# Minibinder variants against a streptococcal bS18 acetyltransferase

The target is [ribosomal protein bS18]-alanine N-acetyltransferase from Streptococcus.

Target sequence: MMKGTIRKGSSQDAAAILAVMEDVYKASPWKLEQIEADLEQELTSYFLAVDGGQVLGFVAIQETLYEVEVLQIAVKRAFQGQGLAQQLLAQLPDQKEIFLEVRVSNQPAQGLYKKMHFEEIARRKNYYHDPIEDAVIMKRNPNER

Starting binder sequence: SSAKRAANQALMQRIIFSLAAFKRGEITWDELIAQQAGFKAENPEHFLKVLERYGPRTGTREEFAELRRIFG

Backbone model:
Amino acid sequence: MMKGTIRKGSSQDAAAILAVMEDVYKASPWKLEQIEADLEQELTSYFLAVDGGQVLGFVAIQETLYEVEVLQIAVKRAFQGQGLAQQLLAQLPDQKEIFLEVRVSNQPAQGLYKKMHFEEIARRKNYYHDPIEDAVIMKRNPNER
Amino acid sequence: SSAKRAANQALMQRIIFSLAAFKRGEITWDELIAQQAGFKAENPEHFLKVLERYGPRTGTREEFAELRRIFG
């Protein structure tokens, strides 16, 4: 069970976000400067899972007038499996379609996304590299009100 | 001016939407290139700024590199 909170990230959080990326991947796909630039972009938002002042995970989104793209979601390895990714996804806007992509082999992530009401809508051949792998493209419909 | 800012924001939205449509398989590479060429023609300087800022996250590294080669 997560003990912390979810909050919106700001430019001050760039190093903590990088630390999560470095914890999850052998080599971070992003440099600090890229994360800083991302945090300054009008259409990009980060939501952070924080406990005791430590950022444990995040979700990055790009939101336009019409839709939302999940750009990245990551939770530090020691804190995975505790519902943090689900809590991060629960923060996403609920009035627009949300899209994401995921490796076809990543069944745990796909299971979480289905639980969060995402559905497979397409596949992209050879979308990922190292190793080469197809992506599943998934969509969540907006809440109707 | 506020009119120029509104036009630039609307163009940014269309650029990003077109890139996302390609990522999802809704349009082909050739259709993407044609759409982006039209956006570049509307405002070349703004187009390039938007492409550099948002392009890296909307497709593969190889796809973005090719877009940059074509339009940069």

All structures and binding changes described here are computed predictions, not experimental observations.

## Charged contacts and helix 3

K23L replaces a helix 1 lysine that forms salt bridges with target Glu69 and Glu101, rests against Tyr127 and hydrogen-bonds through its backbone to Arg124. The variant is a far poorer predicted binder than the start. It cannot be placed reliably, probably because leucine leaves the acidic pair without a countercharge.

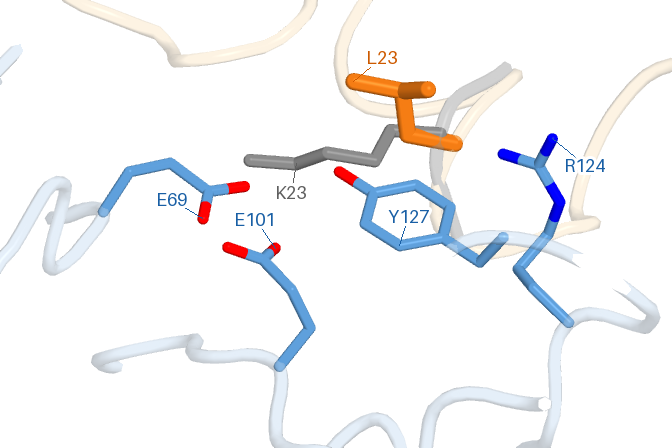
K23L overlaid on the earlier pose near target Glu69, Glu101, Arg124 and Tyr127, with the old side chain gray, the new one orange and target residues blue. Here and below, any dashes link polar atoms that lie close in one sampled model; the text counts only contacts that most of the models share.

Y54D changes a helix 3 tyrosine that lies against target Gln62. The modelled interface improves, and this variant becomes the running best. Asp54 hydrogen-bonds to Gln62, suggesting that a small polar group suits the site. Elsewhere, binder Gln13 gains contact with target Leu43, binder Arg24 reaches target Ile137, and binder Glu62 hydrogen-bonds to target His129.

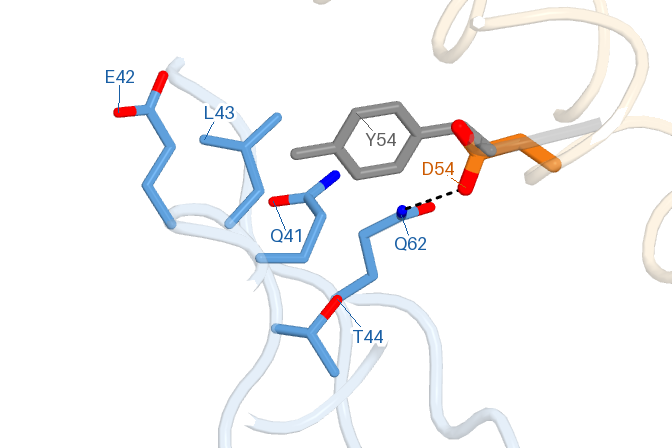
Y54D with target Gln62 and Gln41 through Thr44.

E63I removes the helix 4 glutamate that pairs with target Arg124. It is expected to hurt badly. No dependable binding mode emerges, plausibly because isoleucine cannot replace the salt bridge.

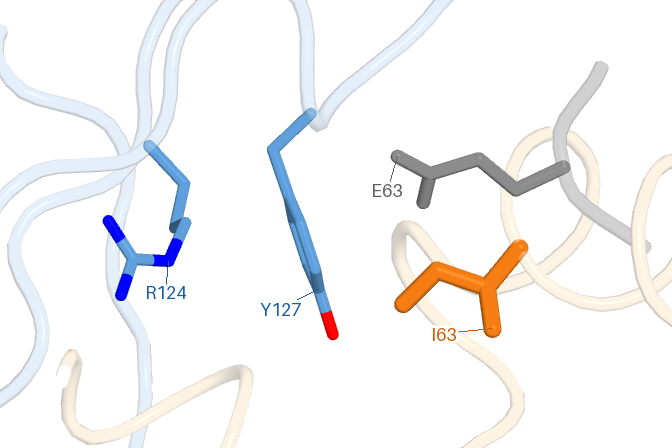
E63I with target Arg124 and Tyr127.

R53K alters a helix 3 arginine that touches target Gln41. The result is a poorer predicted binder. Lysine keeps both the charge and the Gln41 contact, so the contacts do not explain the loss.

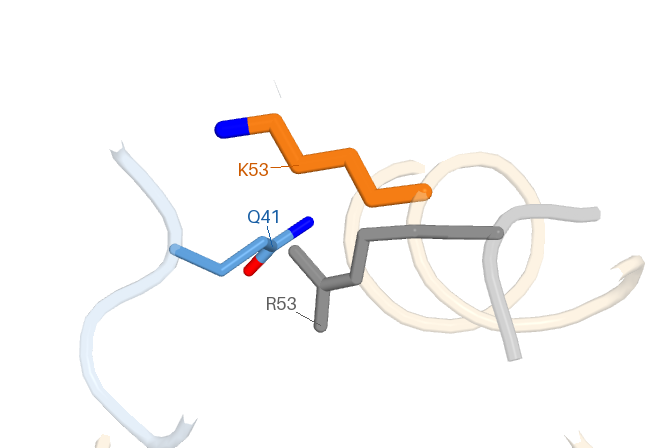
R53K beside target Gln41.

R53E/G59A reverses that arginine's charge and adds a methyl group to a loop glycine that grazes target Arg124 and Tyr127. The modelled interface deteriorates sharply, and the binder's position becomes uncertain. Glutamate may be repelled by the target's acidic surface, or alanine may strain the loop; the effects cannot be separated.

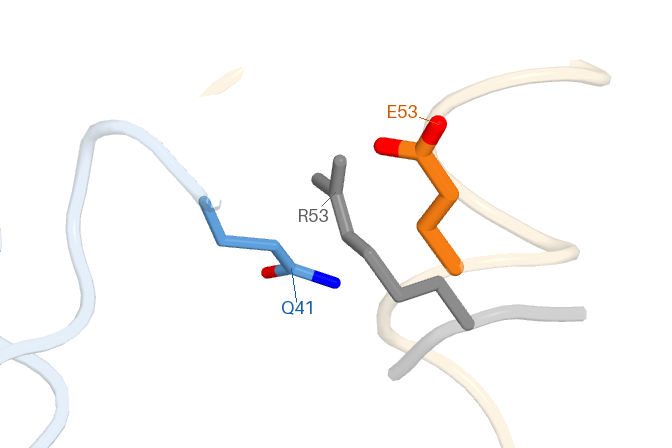
R53E beside target Gln41.

R57Y replaces a helix 3 arginine that lies against target Trp30 and Leu71, forms a salt bridge with Asp38 and makes a backbone hydrogen bond to Tyr127. It is expected to reduce affinity greatly. The complex is not reliably modelled, and a rigid, neutral ring probably cannot match arginine's combination of reach and charge.

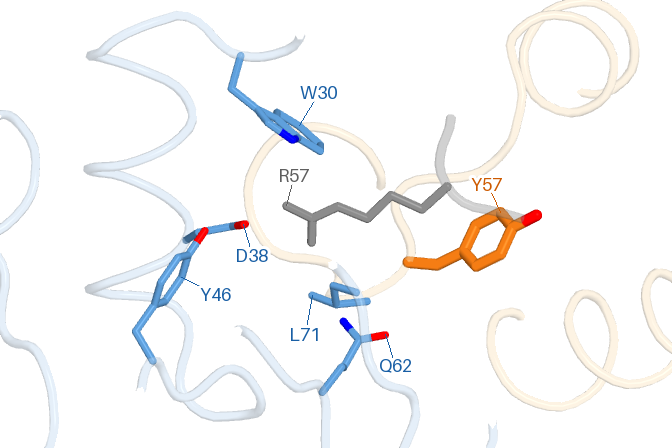
R57Y overlaid on the earlier pose, with target Trp30, Asp38, Tyr46, Gln62 and Leu71.

R57M puts a flexible, nonpolar chain at the same site between target Trp30, Asp38 and Leu71. This too is a far poorer predicted binder with no settled placement. Methionine could in principle mimic arginine's hydrocarbon stem, so both variants point to a need for the charged tip.

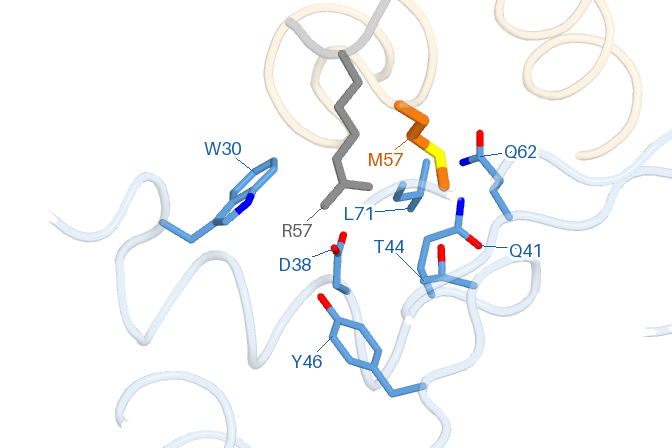
R57M overlaid on the earlier pose, among target residues including Trp30, Asp38 and Leu71.

## Around the target's Gln62 to Glu69 stretch

Q13H/F17D changes helix 1, where Gln13 touches target Leu43, Thr64 and Leu65 and hydrogen-bonds to the Leu65 backbone, while Phe17 leans on target Tyr66 and Glu67. The pair is expected to hurt severely and leaves the pose unresolved. Aspartate may repel Glu67 and histidine may miss the hydrogen bond, but neither mutation is tested alone.

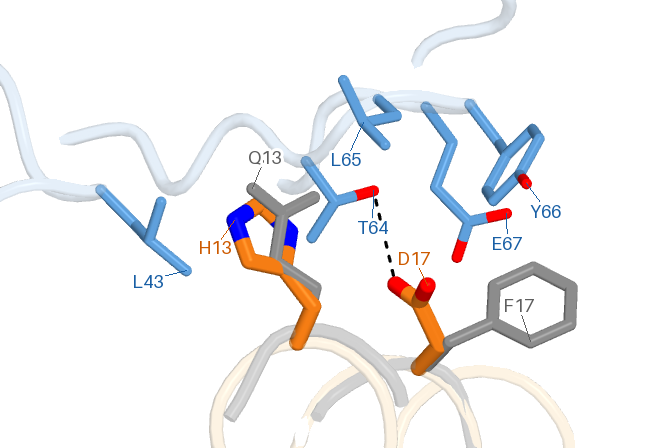
Q13H/F17D with target Leu43 and Thr64 through Glu67.

F17V changes only the ring that meets target Tyr66 and Glu67. The modelled interface deteriorates. The binder has no trustworthy placement, perhaps because short, branched valine covers less of this target loop and is less suited to a helix.

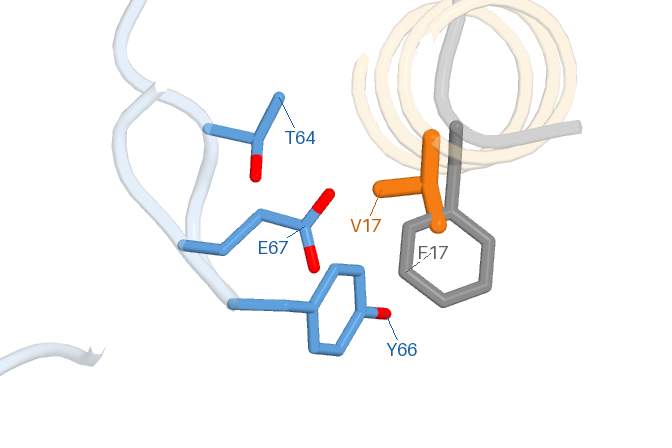
F17V with target Thr64, Tyr66 and Glu67.

D54H exchanges the aspartate that hydrogen-bonds to target Gln62. It is expected to reduce affinity. Histidine keeps that bond and also touches and hydrogen-bonds to target Gln41, so the contacts alone do not account for the outcome. With aspartate ahead of both tyrosine and histidine, small size or negative charge may be what matters.

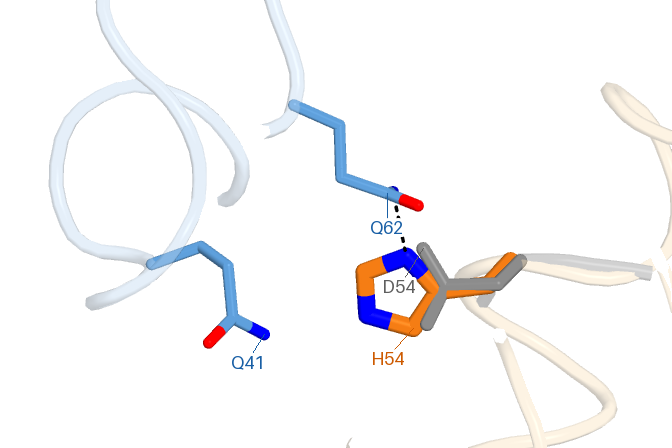
D54H with target Gln41 and Gln62.

K23D reverses the charge of the lysine that bridges target Glu69 and Glu101. The variant is a much poorer predicted binder and cannot be positioned with confidence. Repulsion is likely, although the leucine result suggests that losing the lysine is damaging enough.

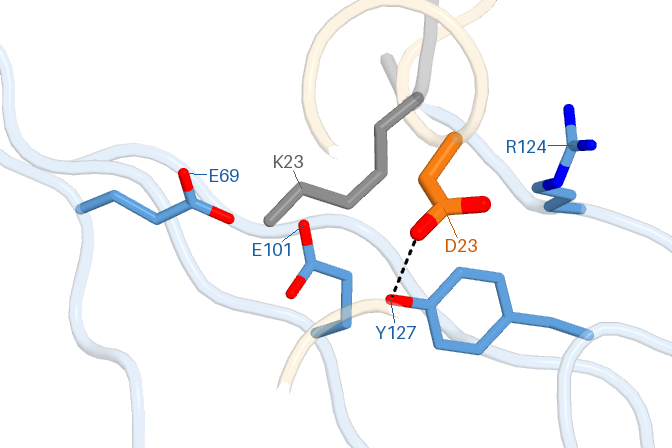
K23D with target Glu69, Glu101, Arg124 and Tyr127.

R14D replaces a helix 1 arginine that only brushes target Tyr66. It is expected to hurt greatly, and no clear pose results. So slight a contact does not explain this; longer-range repulsion from the target's acidic residues or a less stable helix might.

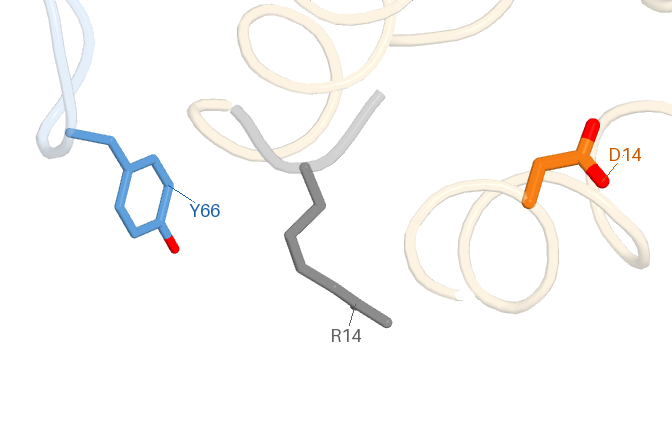
R14D overlaid on the earlier pose beside target Tyr66.

## The target's Leu43, Tyr66 and Tyr127 loops

Q9L changes a helix 1 glutamine that touches and hydrogen-bonds to target Glu42. It is expected to enhance affinity greatly and joins Y54D in the running best. Leu9 sits against both Glu42 and Leu43 of the target. Nonpolar contact with Leu43 apparently outweighs the lost hydrogen bond, as well as the loss of the one between binder Glu62 and target His129.

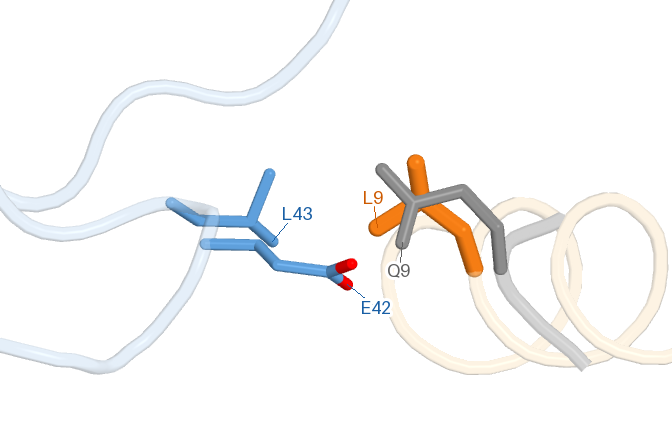
Q9L with target Glu42 and Leu43.

E63D shortens the acid paired with target Arg124 by one methylene group. The modelled interface deteriorates markedly. Asp63 makes no lasting contact with the target, and binder Arg57 loses its backbone hydrogen bond to target Tyr127, although binder Ile16 gains contact with target Thr64. The salt bridge seems to need glutamate's length as well as its charge.

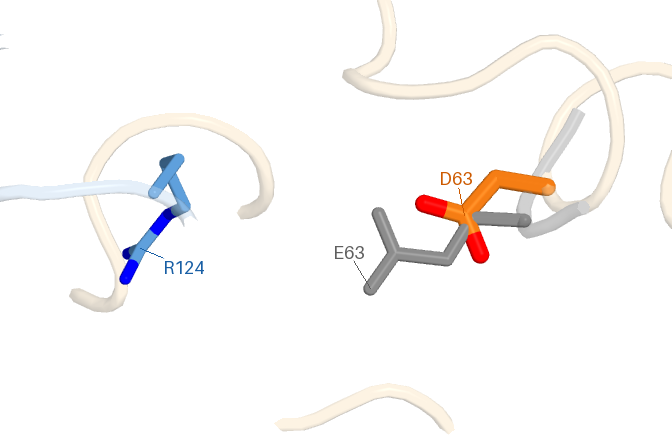
E63D beside target Arg124.

F17L/T58N alters the phenylalanine against target Tyr66 and Glu67, along with a loop threonine that skims target Arg124. The variant is a better predicted binder, and both mutations enter the running best. Leu17 keeps the ring's partners and adds target Thr64, while Asn58 only grazes target Tyr127. Leucine may fit the surface better than phenylalanine while reaching farther than valine, but the gain cannot be assigned to either mutation.

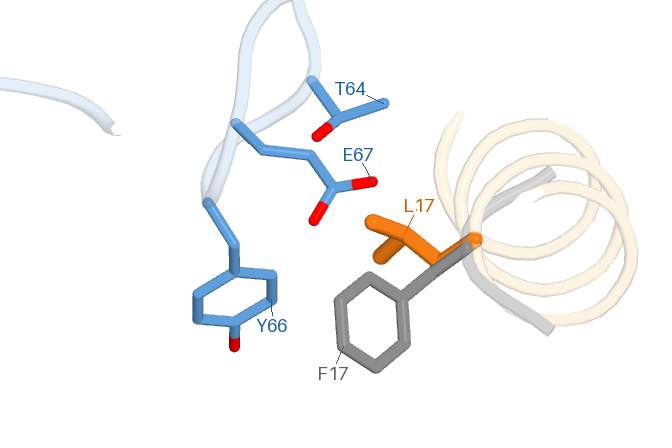
F17L with target Thr64, Tyr66 and Glu67.

L9E puts an acid in place of the leucine resting on target Glu42 and Leu43. It is expected to reduce affinity steeply. Glu9 retains only a marginal contact with Leu43, and a new hydrogen bond from binder Arg53 to target Gln41 does not compensate. Lost nonpolar contact and repulsion from Glu42 are the likely causes.

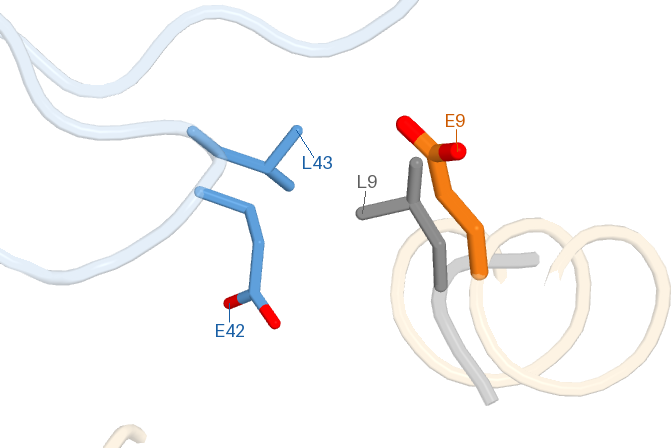
L9E with target Glu42 and Leu43.

T60N/R61Q changes a loop threonine lying against target Tyr127 and a helix 4 arginine touching target His129. The pair is expected to hurt. Gln61 still meets His129, but Asn60 leaves Tyr127 for faint contacts with target Arg124, Lys125 and Asn126, and binder Arg24 loses its salt bridge to target Glu69. Either loss could contribute, and the mutations' separate effects are unknown.

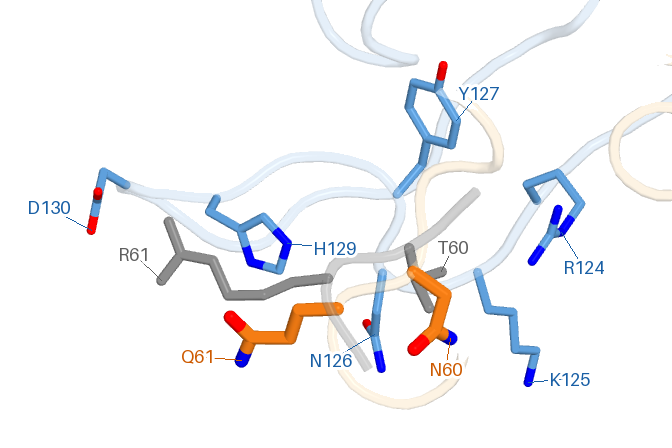
T60N/R61Q with target Arg124 through Tyr127, His129 and Asp130.

## The whole interface

The best design overall carries Q9L/F17L/Y54D/T58N. It is a far better predicted binder than the start, with a confidently modelled interface.

Final binder sequence: SSAKRAANLALMQRIILSLAAFKRGEITWDELIAQQAGFKAENPEHFLKVLERDGPRNGTREEFAELRRIFG

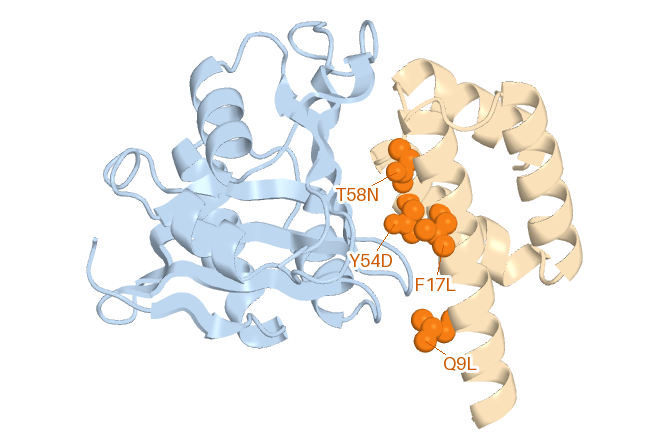
The final complex, with the target pale blue, the binder pale orange and the side chains that differ from the start as orange spheres.

The predictions favor long, charged binder side chains matched to opposite charges on the target: Lys23 with target Glu69 and Glu101, Arg57 with target Asp38 beside Trp30 and Leu71, and Glu63 with target Arg124. Binder Arg24 also pairs with target Glu67 and Glu69, though no variant tests it.

Along binder helix 1, they favor leucine at position 9 against target Leu43 and a sizeable nonpolar residue at 17 against the target's Tyr66 loop, with leucine, accompanied by Asn58, ranking best. On helix 3, they prefer a small aspartate at 54 for target Gln62 and arginine at 53. Binder Arg14 is worth keeping, as are Gln13, Gly59, Thr60 and Arg61 on the weaker evidence of paired mutations.

The changes to avoid in the binder, by these predictions, are removing the charge at 23, 57 or 63, shortening Glu63, putting valine at 17 or a ring at 54, and adding acids to the target-facing side of helix 1.